Substitutions in a minibinder against a bacterial MIP18 family-like domain-containing protein

The target is a bacterial MIP18 family-like domain-containing protein, or possibly one domain of it.

Target sequence: MREALKEVIDPEIGVNIVDLGLVYRIERTEARIVVTMTMTSPACPMAGVVIDDVQATLGELTSDALPVDVDLVWEPPWAPKMMSEAAREQMGWPIA

Starting binder sequence: GPPSSGPDAREWRMFMDYVARRLLELADRWAREDGHPFDPEKFYRILRREGPEAALRWLREAFAELYMARRRRQ

Computed backbone of the complex, before any changes:
Amino acid sequence: MREALKEVIDPEIGVNIVDLGLVYRIERTEARIVVTMTMTSPACPMAGVVIDDVQATLGELTSDALPVDVDLVWEPPWAPKMMSEAAREQMGWPIA
Amino acid sequence: GPPSSGPDAREWRMFMDYVARRLLELADRWAREDGHPFDPEKFYRILRREGPEAALRWLREAFAELYMARRRRQ
Repeated sequence: MREALKEVIDPEIGVNIVDLGLVYRIERTEARIVVTMTMTSPACPMAGVVIDDVQATLGELTSDALPVDVDLVWEPPWAPKMMSEAAREQMGWPIA
Repeated sequence: GPPSSGPDAREWRMFMDYVARRLLELADRWAREDGHPFDPEKFYRILRREGPEAALRWLREAFAELYMARRRRQ
């Protein structure tokens, strides 16, 4: 599931939400999938679009049509250090 | 935000520079793939005349148009 979410781009940043470090947890039960995630800013105007894209992407992945809930959280607040090693390298951040 | 290392103006400046580079690259590529007009030189004209904040705002609006147009096709 996490790998599939690399197809979801944050339109304010131009980087997928996984490499940005926006996806905190993905939990699957027999009843549903819950994605716990954040945004780079509480003022992001595109958050609803991103949430819809997460739901659509994971919905296509499951054949049993499990509902996908997104739990948008603000703690811990996002910071650039939460980006993946690959994304930090592209930014020019020291890897080691 | 909560500090594991605290906010660093240099850190956020590097991030914002990266955002501009990423959006320019994606906008240029998606515009070519979708047959949508996009002029990266306009970013640099705004940067020179109005500064980096205005240039990035324009770029985000331009990319948002490409993003939403692509979503409507899919």

All structures and changes in binding described here are computed predictions, not experimental observations.

Q: Round 1 makes p.Val19Ala/p.Arg21Ile in the binder's first helix. How does this compare with the starting design?

A: It is predicted to bind more weakly, so the start remains the incumbent. Ala19 still touches target Ile13, but Ile21 cannot replace the arginine's hydrogen bond to the backbone of target Gln90. Binder Tyr18 also lets go of target Gln90 and Val15. These losses may explain the result, though neither substitution is tested alone.

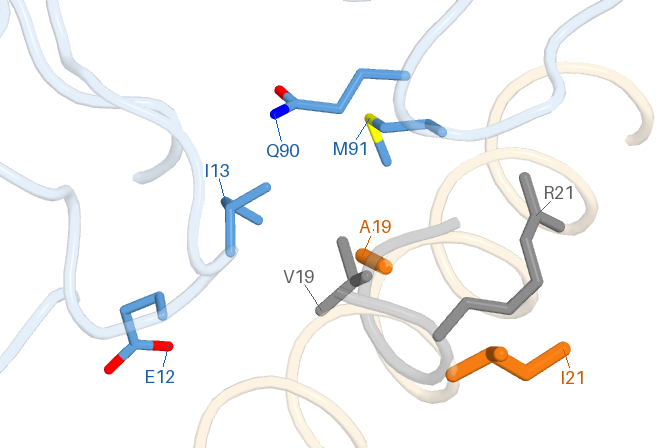
The p.Val19Ala/p.Arg21Ile sites, with old side chains in gray, new ones in orange, and target Glu12, Ile13, Gln90 and Met91 in blue. Here and below, any dashes link polar atoms that lie close in one sampled model; the description keeps to bonds found in a majority of the models.

Q: What does p.Leu47Lys, in the second helix, do in round 2?

A: Predicted binding is about the same, and the incumbent stays. Neither leucine nor lysine makes lasting contact with the target, which probably explains why a charge is accepted here. Elsewhere, binder Trp30 gains a contact with target Ile9, without evident benefit.

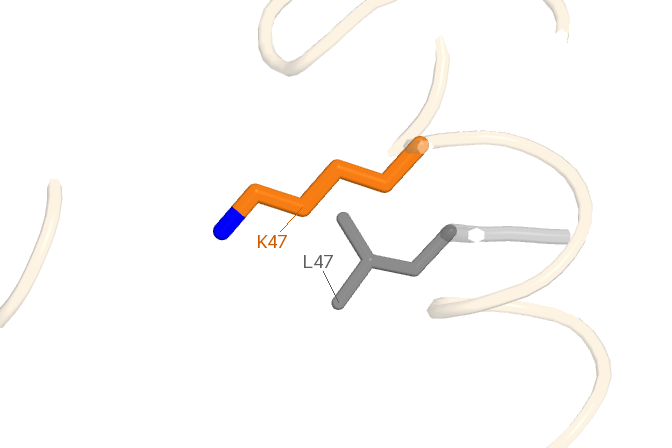
The p.Leu47Lys site, with no target residue near enough to draw.

Q: Round 3 combines p.Phe15His/p.Arg22Asp/p.Leu23Ala/p.Arg71Tyr across the first and third helices. What follows?

A: The set is predicted to be severely damaging, and the binder cannot be placed reliably. In the incumbent, Phe15 nestles among target Ile13, Trp78, Pro80, Met83 and Met91, Arg22 and Leu23 meet the target loop at Gly14, and Arg71 forms a salt bridge with target Asp53. Polar histidine probably suits the hydrophobic pocket poorly, but any of the four could be responsible.

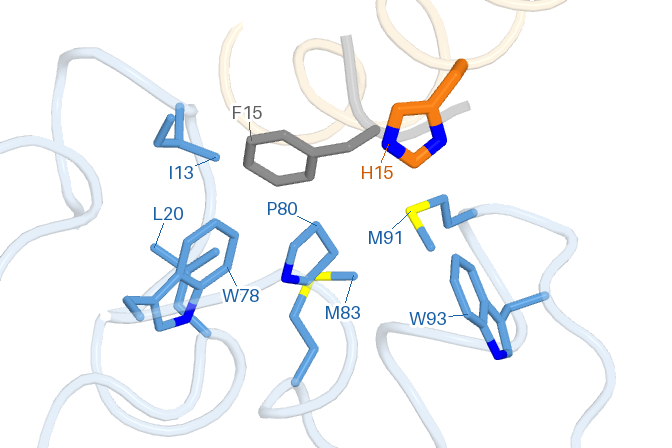
The p.Phe15His substitution laid onto the earlier pose, among target Ile13, Leu20, Trp78, Pro80, Met83, Met91 and Trp93.

Q: How does p.Arg22Asn/p.Leu26Lys/p.His36Leu/p.Gln74Arg fare in round 4?

A: It is predicted to be tolerated, with no gain, and is not kept. In the first helix, Arg22 and Leu26 both lie against target Gly14. After a shift in pose, Asn22 and Lys26 hydrogen-bond to the target backbone at Glu12 and Pro11, respectively. These bonds may offset the old loop contacts and binder Tyr18's lost hold on target Gln90. Binder loop positions 36 and 74 stay off the interface.

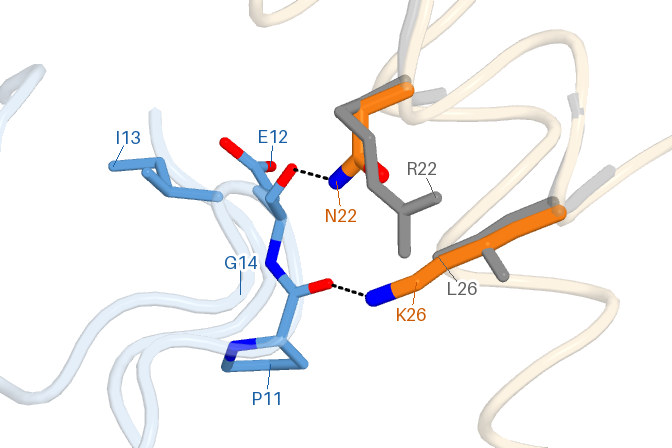
The p.Arg22Asn/p.Leu26Lys sites beside target Pro11, Glu12, Ile13 and Gly14, with the old binder laid onto the new pose.

Q: Round 5 tries p.His36Leu/p.Lys42Arg/p.Ala64Arg/p.Arg72Ala. What is the effect?

A: This design is predicted to bind more tightly and becomes the incumbent, carrying all four substitutions forward. In the third helix, Arg64 reaches target Met46, which the short alanine does not. The other three positions have no stable contact before or after. The added packing is a possible cause, but this round does not isolate it.

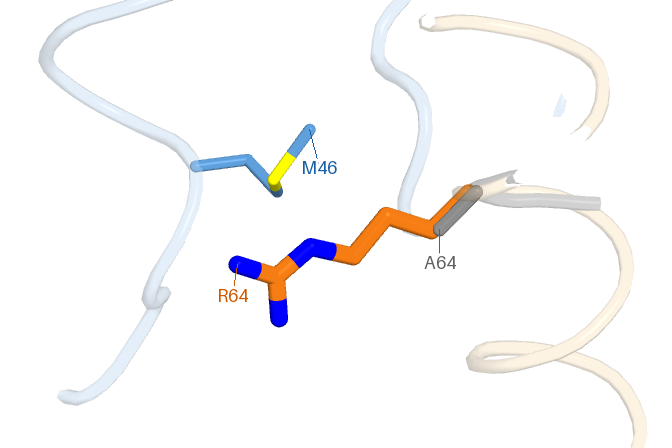
The p.Ala64Arg site with target Met46.

Q: What happens in round 6 with p.Glu11Lys/p.Arg22Lys, both in the first helix?

A: Predicted binding is far weaker, and no dependable pose emerges. The incumbent's Glu11 grazes target Pro80 and Lys81, so reversing its charge may bring repulsion. Binder Arg22 hydrogen-bonds to the backbone of target Gly14, and lysine keeps the charge but offers a different bonding geometry. The two effects cannot be separated.

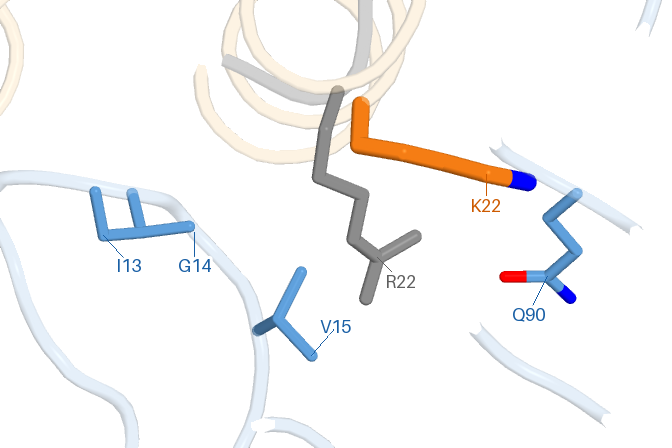
The p.Arg22Lys substitution laid onto the earlier pose, near target Ile13, Gly14, Val15 and Gln90.

Q: Round 7 makes only p.Tyr18Lys, in the same helix. How does the design respond?

A: It is predicted to bind much more weakly, and its placement becomes uncertain. Binder Tyr18 rests against target Val15, Gln90 and Met91 and hydrogen-bonds to that glutamine. Lysine replaces the ring with a flexible, charged chain, which is probably costly to bury on this largely nonpolar patch.

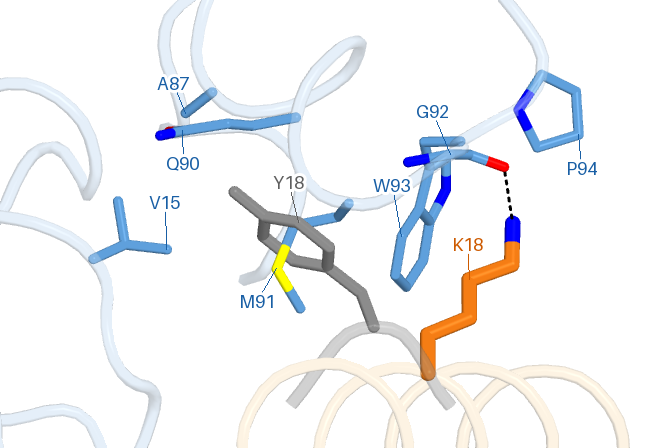
The p.Tyr18Lys site with target Val15, Ala87, Gln90, Met91, Gly92, Trp93 and Pro94.

Q: What comes of p.Leu23Lys/p.Leu26Gln/p.Tyr67Glu/p.Arg71Pro in round 8?

A: The combination is predicted to be highly damaging. Binder Tyr67 covers target Ile9, Pro11 and Val49 and hydrogen-bonds to target Asp53, the salt-bridge partner of binder Arg71. Glu67 and Pro71 keep none of this, and Gln26 loses the leucine's contact with target Gly14. Glutamate may be repelled by the aspartate, while proline may distort the third helix. The pose shifts, and a new salt bridge from Lys23 to target Glu12 does not rescue it.

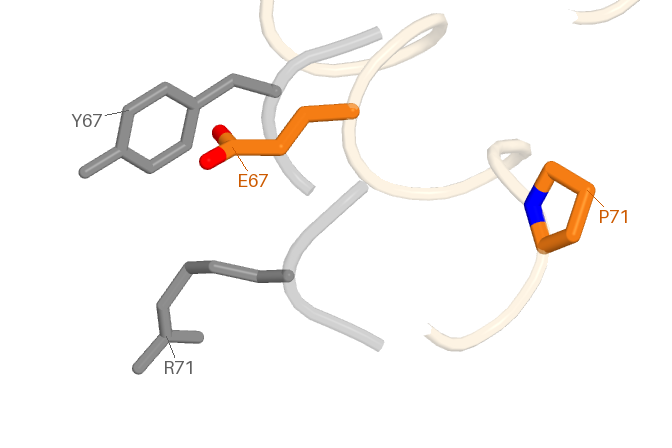
The p.Tyr67Glu/p.Arg71Pro sites, with the old binder laid onto the new pose and no target residue close enough to show.

Q: Round 9 tests p.Arg64Met in the third helix. Does it matter?

A: Yes, the variant is predicted to bind more weakly, and Arg64 stays. Methionine keeps the contact with target Met46 and adds target Pro11. Elsewhere, however, binder Arg22 stops packing against target Gly14, and binder Met68 leaves target Val49. The local gain may be outweighed by a poorer fit along the rest of the interface.

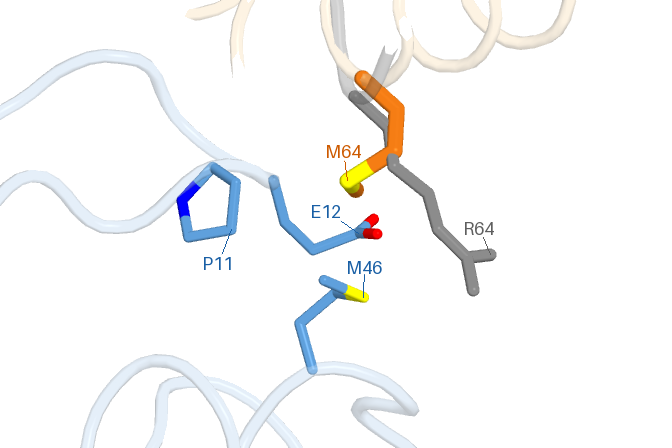
The p.Arg64Met site with target Pro11, Glu12 and Met46.

Q: How does round 10, p.Tyr18Asn/p.Met68Tyr, turn out?

A: The pair is predicted to be tolerated but does not displace the incumbent. Asn18 retains only target Met91 from the tyrosine's partners, while Tyr68 covers target Met46 and Val49 as methionine does. Binder Trp12 and Phe15 gain packing, which may compensate. Set beside round 7, this suggests that lysine's charge matters more than the missing ring, although Tyr68 could be masking a loss.

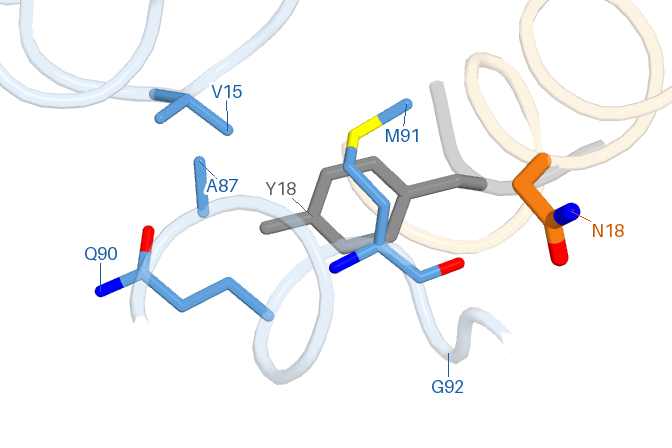
The p.Tyr18Asn site with target Val15, Ala87, Gln90, Met91 and Gly92.

Q: Round 11 changes two aromatic residues through p.Phe15Tyr/p.Tyr67Leu. What is the result?

A: Much weaker binding is predicted, with no trustworthy arrangement of the complex. Tyr15 would bring a hydroxyl into the nonpolar pocket around target Trp78 and Met83. Leu67 cannot make the tyrosine's hydrogen bonds to target Asp53 and the backbone of target Ile9. Either change, or both, could account for the drop.

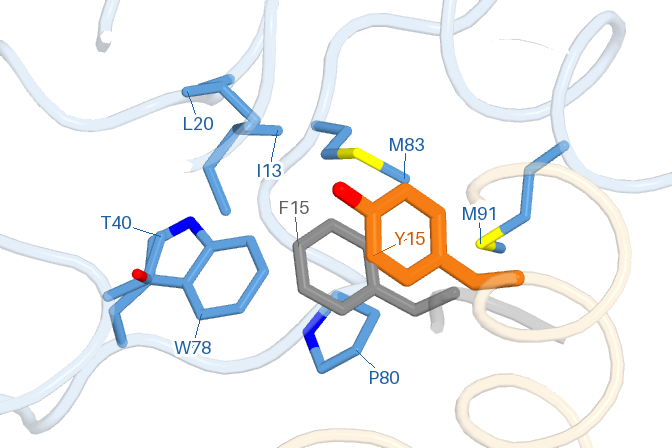
The p.Phe15Tyr substitution laid onto the earlier pose, among target Ile13, Leu20, Thr40, Trp78, Pro80, Met83 and Met91.

Q: What does p.Trp30Tyr, in the first helix, do in round 12?

A: It is predicted to be advantageous and joins the incumbent. Neither ring has a persistent contact with the target. Binder Tyr67 even loses its backbone hydrogen bond to target Ile9, and binder Arg71 its packing against target Asp53. The contacts do not explain this gain.

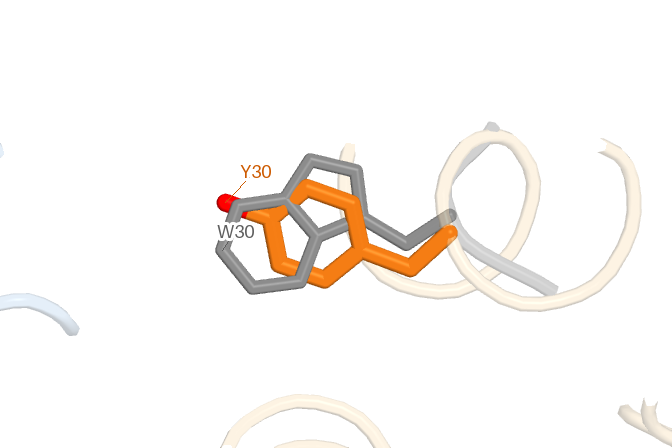
The p.Trp30Tyr site, with the old binder laid onto the new pose and no target residue within drawing range.

Q: Round 13 restores a starting residue with p.Arg64Ala. What changes?

A: Predicted binding hardly moves, and the incumbent keeps its arginine. That residue now touches target Pro45 and Met46, whereas alanine reaches only the proline. The methionine contact thus appears dispensable in this background, which cautions against crediting Arg64 alone for round 5.

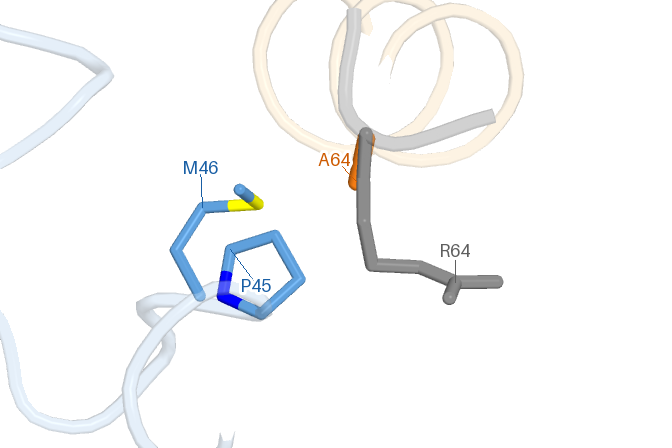
The p.Arg64Ala site with target Pro45 and Met46.

Q: How does p.Trp12Ile/p.Glu61Asp/p.Phe63Asp/p.Tyr67Trp perform in round 14?

A: It is predicted to bind far more weakly, in a different pose. The incumbent's Trp12 lies across target Trp78, Ala79 and Pro80, and its Phe63 and Tyr67 both cover target Pro11. In the variant, Ile12 meets target Arg88, Asp63 hydrogen-bonds to target Ser41, Trp67 moves to target Pro42 and Ala43, and Asp61 has no lasting partner. The original rings probably help hold the binder in register.

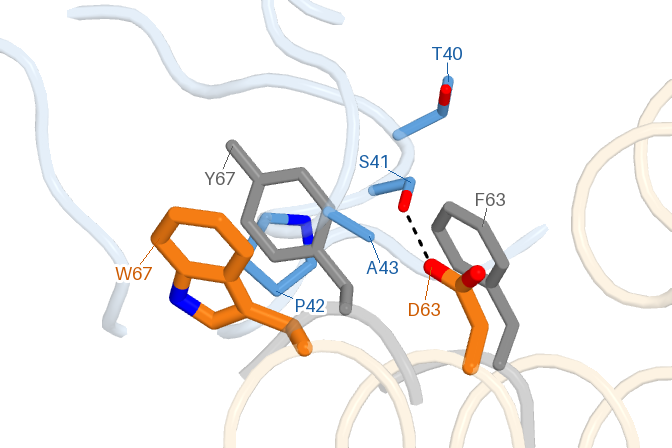
The p.Phe63Asp/p.Tyr67Trp sites near target Thr40, Ser41, Pro42 and Ala43, with the old binder laid onto the new pose.

Q: Round 15 puts p.Glu11Arg/p.Phe15Gln/p.Leu23Pro/p.Leu26Phe into the first helix. What follows?

A: These substitutions are predicted to be very damaging, leaving the binding mode unresolved. Binder Glu11 now forms a salt bridge with target Arg88, which an arginine would probably repel. Gln15 takes the ring out of the hydrophobic pocket, and Pro23 may kink the helix where leucine meets target Glu12. Binder Leu26 only brushes target Pro11. No single cause can be assigned.

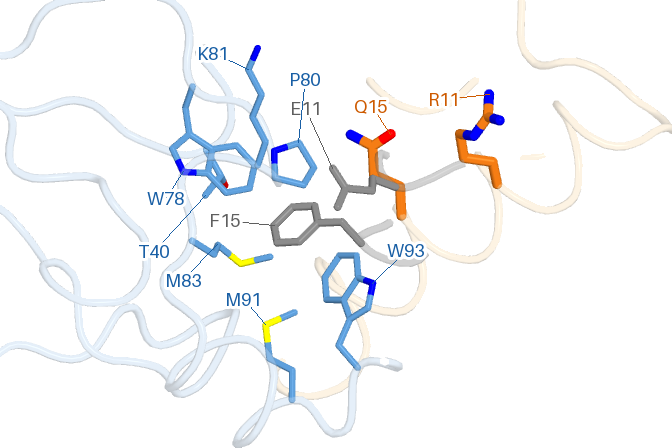
The p.Glu11Arg/p.Phe15Gln substitutions laid onto the earlier pose, with target Thr40, Trp78, Pro80, Lys81, Met83, Met91 and Trp93.

Q: What is the effect of p.Arg64Lys/p.Ala69Pro, both in the third helix, in round 16?

A: Tighter binding is predicted, and both substitutions enter the incumbent. Lys64 lies against target Pro45 and Met46 just as arginine does, and Pro69, like alanine, stays clear of the target. Binder Glu61 settles against target Pro45. A small adjustment of the helix may be responsible, but neither substitution can take the credit alone.

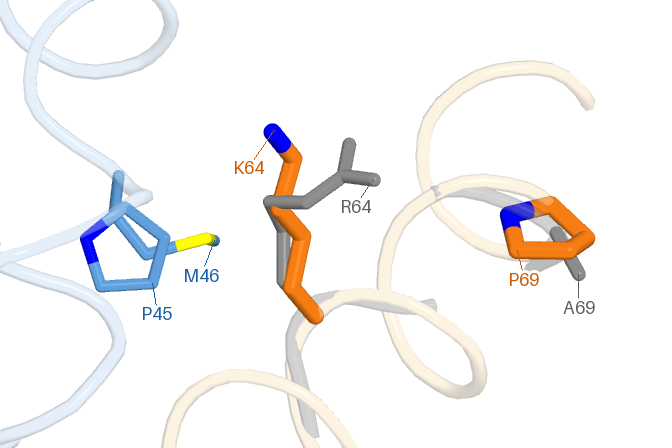
The p.Arg64Lys/p.Ala69Pro sites with target Pro45 and Met46.

Q: Round 17 introduces p.Arg22Asn/p.Arg60Ser/p.Lys64Phe/p.Gln74Arg. How does it compare?

A: The set is predicted to be roughly neutral and is not adopted. Binder Arg22 now hydrogen-bonds to the target backbone at Pro11, Glu12 and Ile13, and Asn22 keeps only the Glu12 bond. Ser60 replaces a salt bridge to target Glu12 with a hydrogen bond. Phe64 preserves the packing against target Pro45 and Met46, and Arg74 skims target Asp53. Smaller polar groups seem adequate at 22 and 60, perhaps helped by added packing from binder Phe63 and Tyr67.

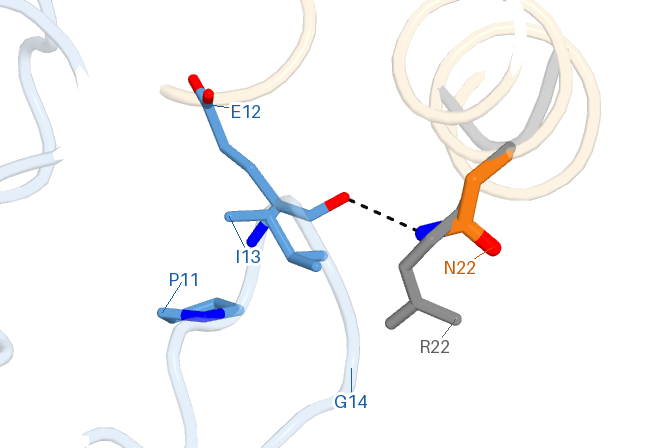
The p.Arg22Asn site with target Pro11, Glu12, Ile13 and Gly14.

Q: What does p.Arg60Tyr, in the third helix, do in round 18?

A: The variant is predicted to bind much more weakly, so the incumbent stands. Tyrosine still touches target Glu12 and Pro45 and adds target Ala43 and Cys44, but the salt bridge to the glutamate disappears. Since serine is tolerated in round 17, lost charge may not be the whole reason. More likely, the bulky ring sits against the glutamate without giving it a polar partner.

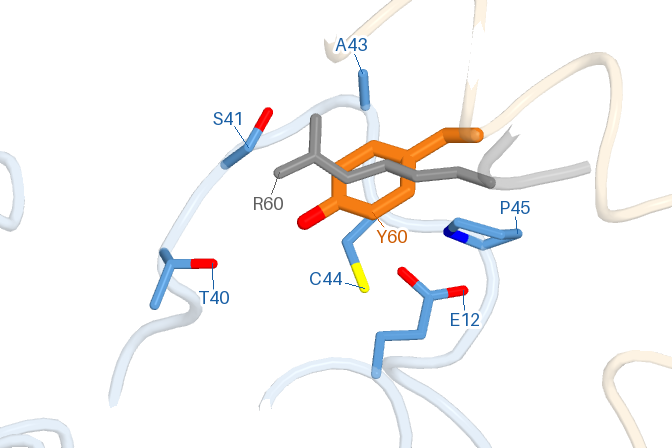
The p.Arg60Tyr site with target Glu12, Thr40, Ser41, Ala43, Cys44 and Pro45.

The best design overall comes from round 16. It carries p.Trp30Tyr/p.His36Leu/p.Lys42Arg/p.Ala64Lys/p.Ala69Pro/p.Arg72Ala and is predicted to bind far more tightly than the start, with a confidently modelled interface.

Final binder sequence: GPPSSGPDAREWRMFMDYVARRLLELADRYAREDGLPFDPERFYRILRREGPEAALRWLREAFKELYMPRRARQ

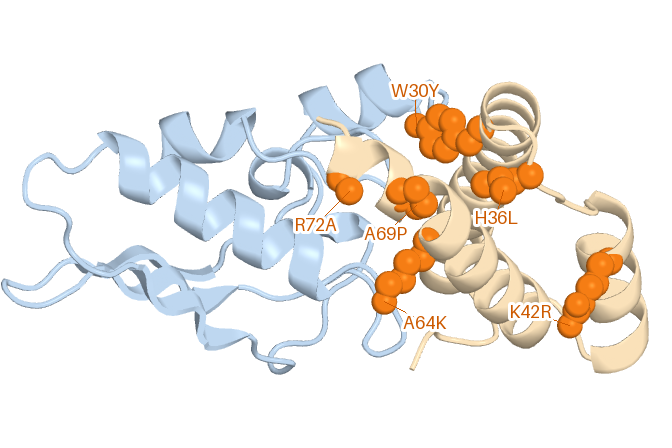
The whole final complex, with the target in pale blue, the binder in pale orange and side chains that differ from the start as orange spheres.

The predictions favor a binder that meets this target with its first and third helices. On the first, they favor Phe15 in the hydrophobic pocket around target Ile13, Trp78 and Met91, Trp12 against target Pro80, and Glu11 near target Arg88, although these are only tested in combinations. Binder position 18 suits an uncharged residue, and position 22 suits arginine or asparagine hydrogen-bonding to the backbone of the target loop around Glu12.

On the third helix, they favor a polar partner for target Glu12 at position 60, aromatic rings at 63 and 67 over target Pro11, a large nonpolar or aromatic residue at 68, and Arg71 paired with target Asp53. Binder position 64 accepts varied side chains, though methionine is predicted to weaken binding.

They argue against lysine at binder position 18, tyrosine at 60, and combinations that make position 15 more polar or strip the third helix of its rings. Every predicted gain leaves the central interface residues in place and changes positions at its edge or away from it.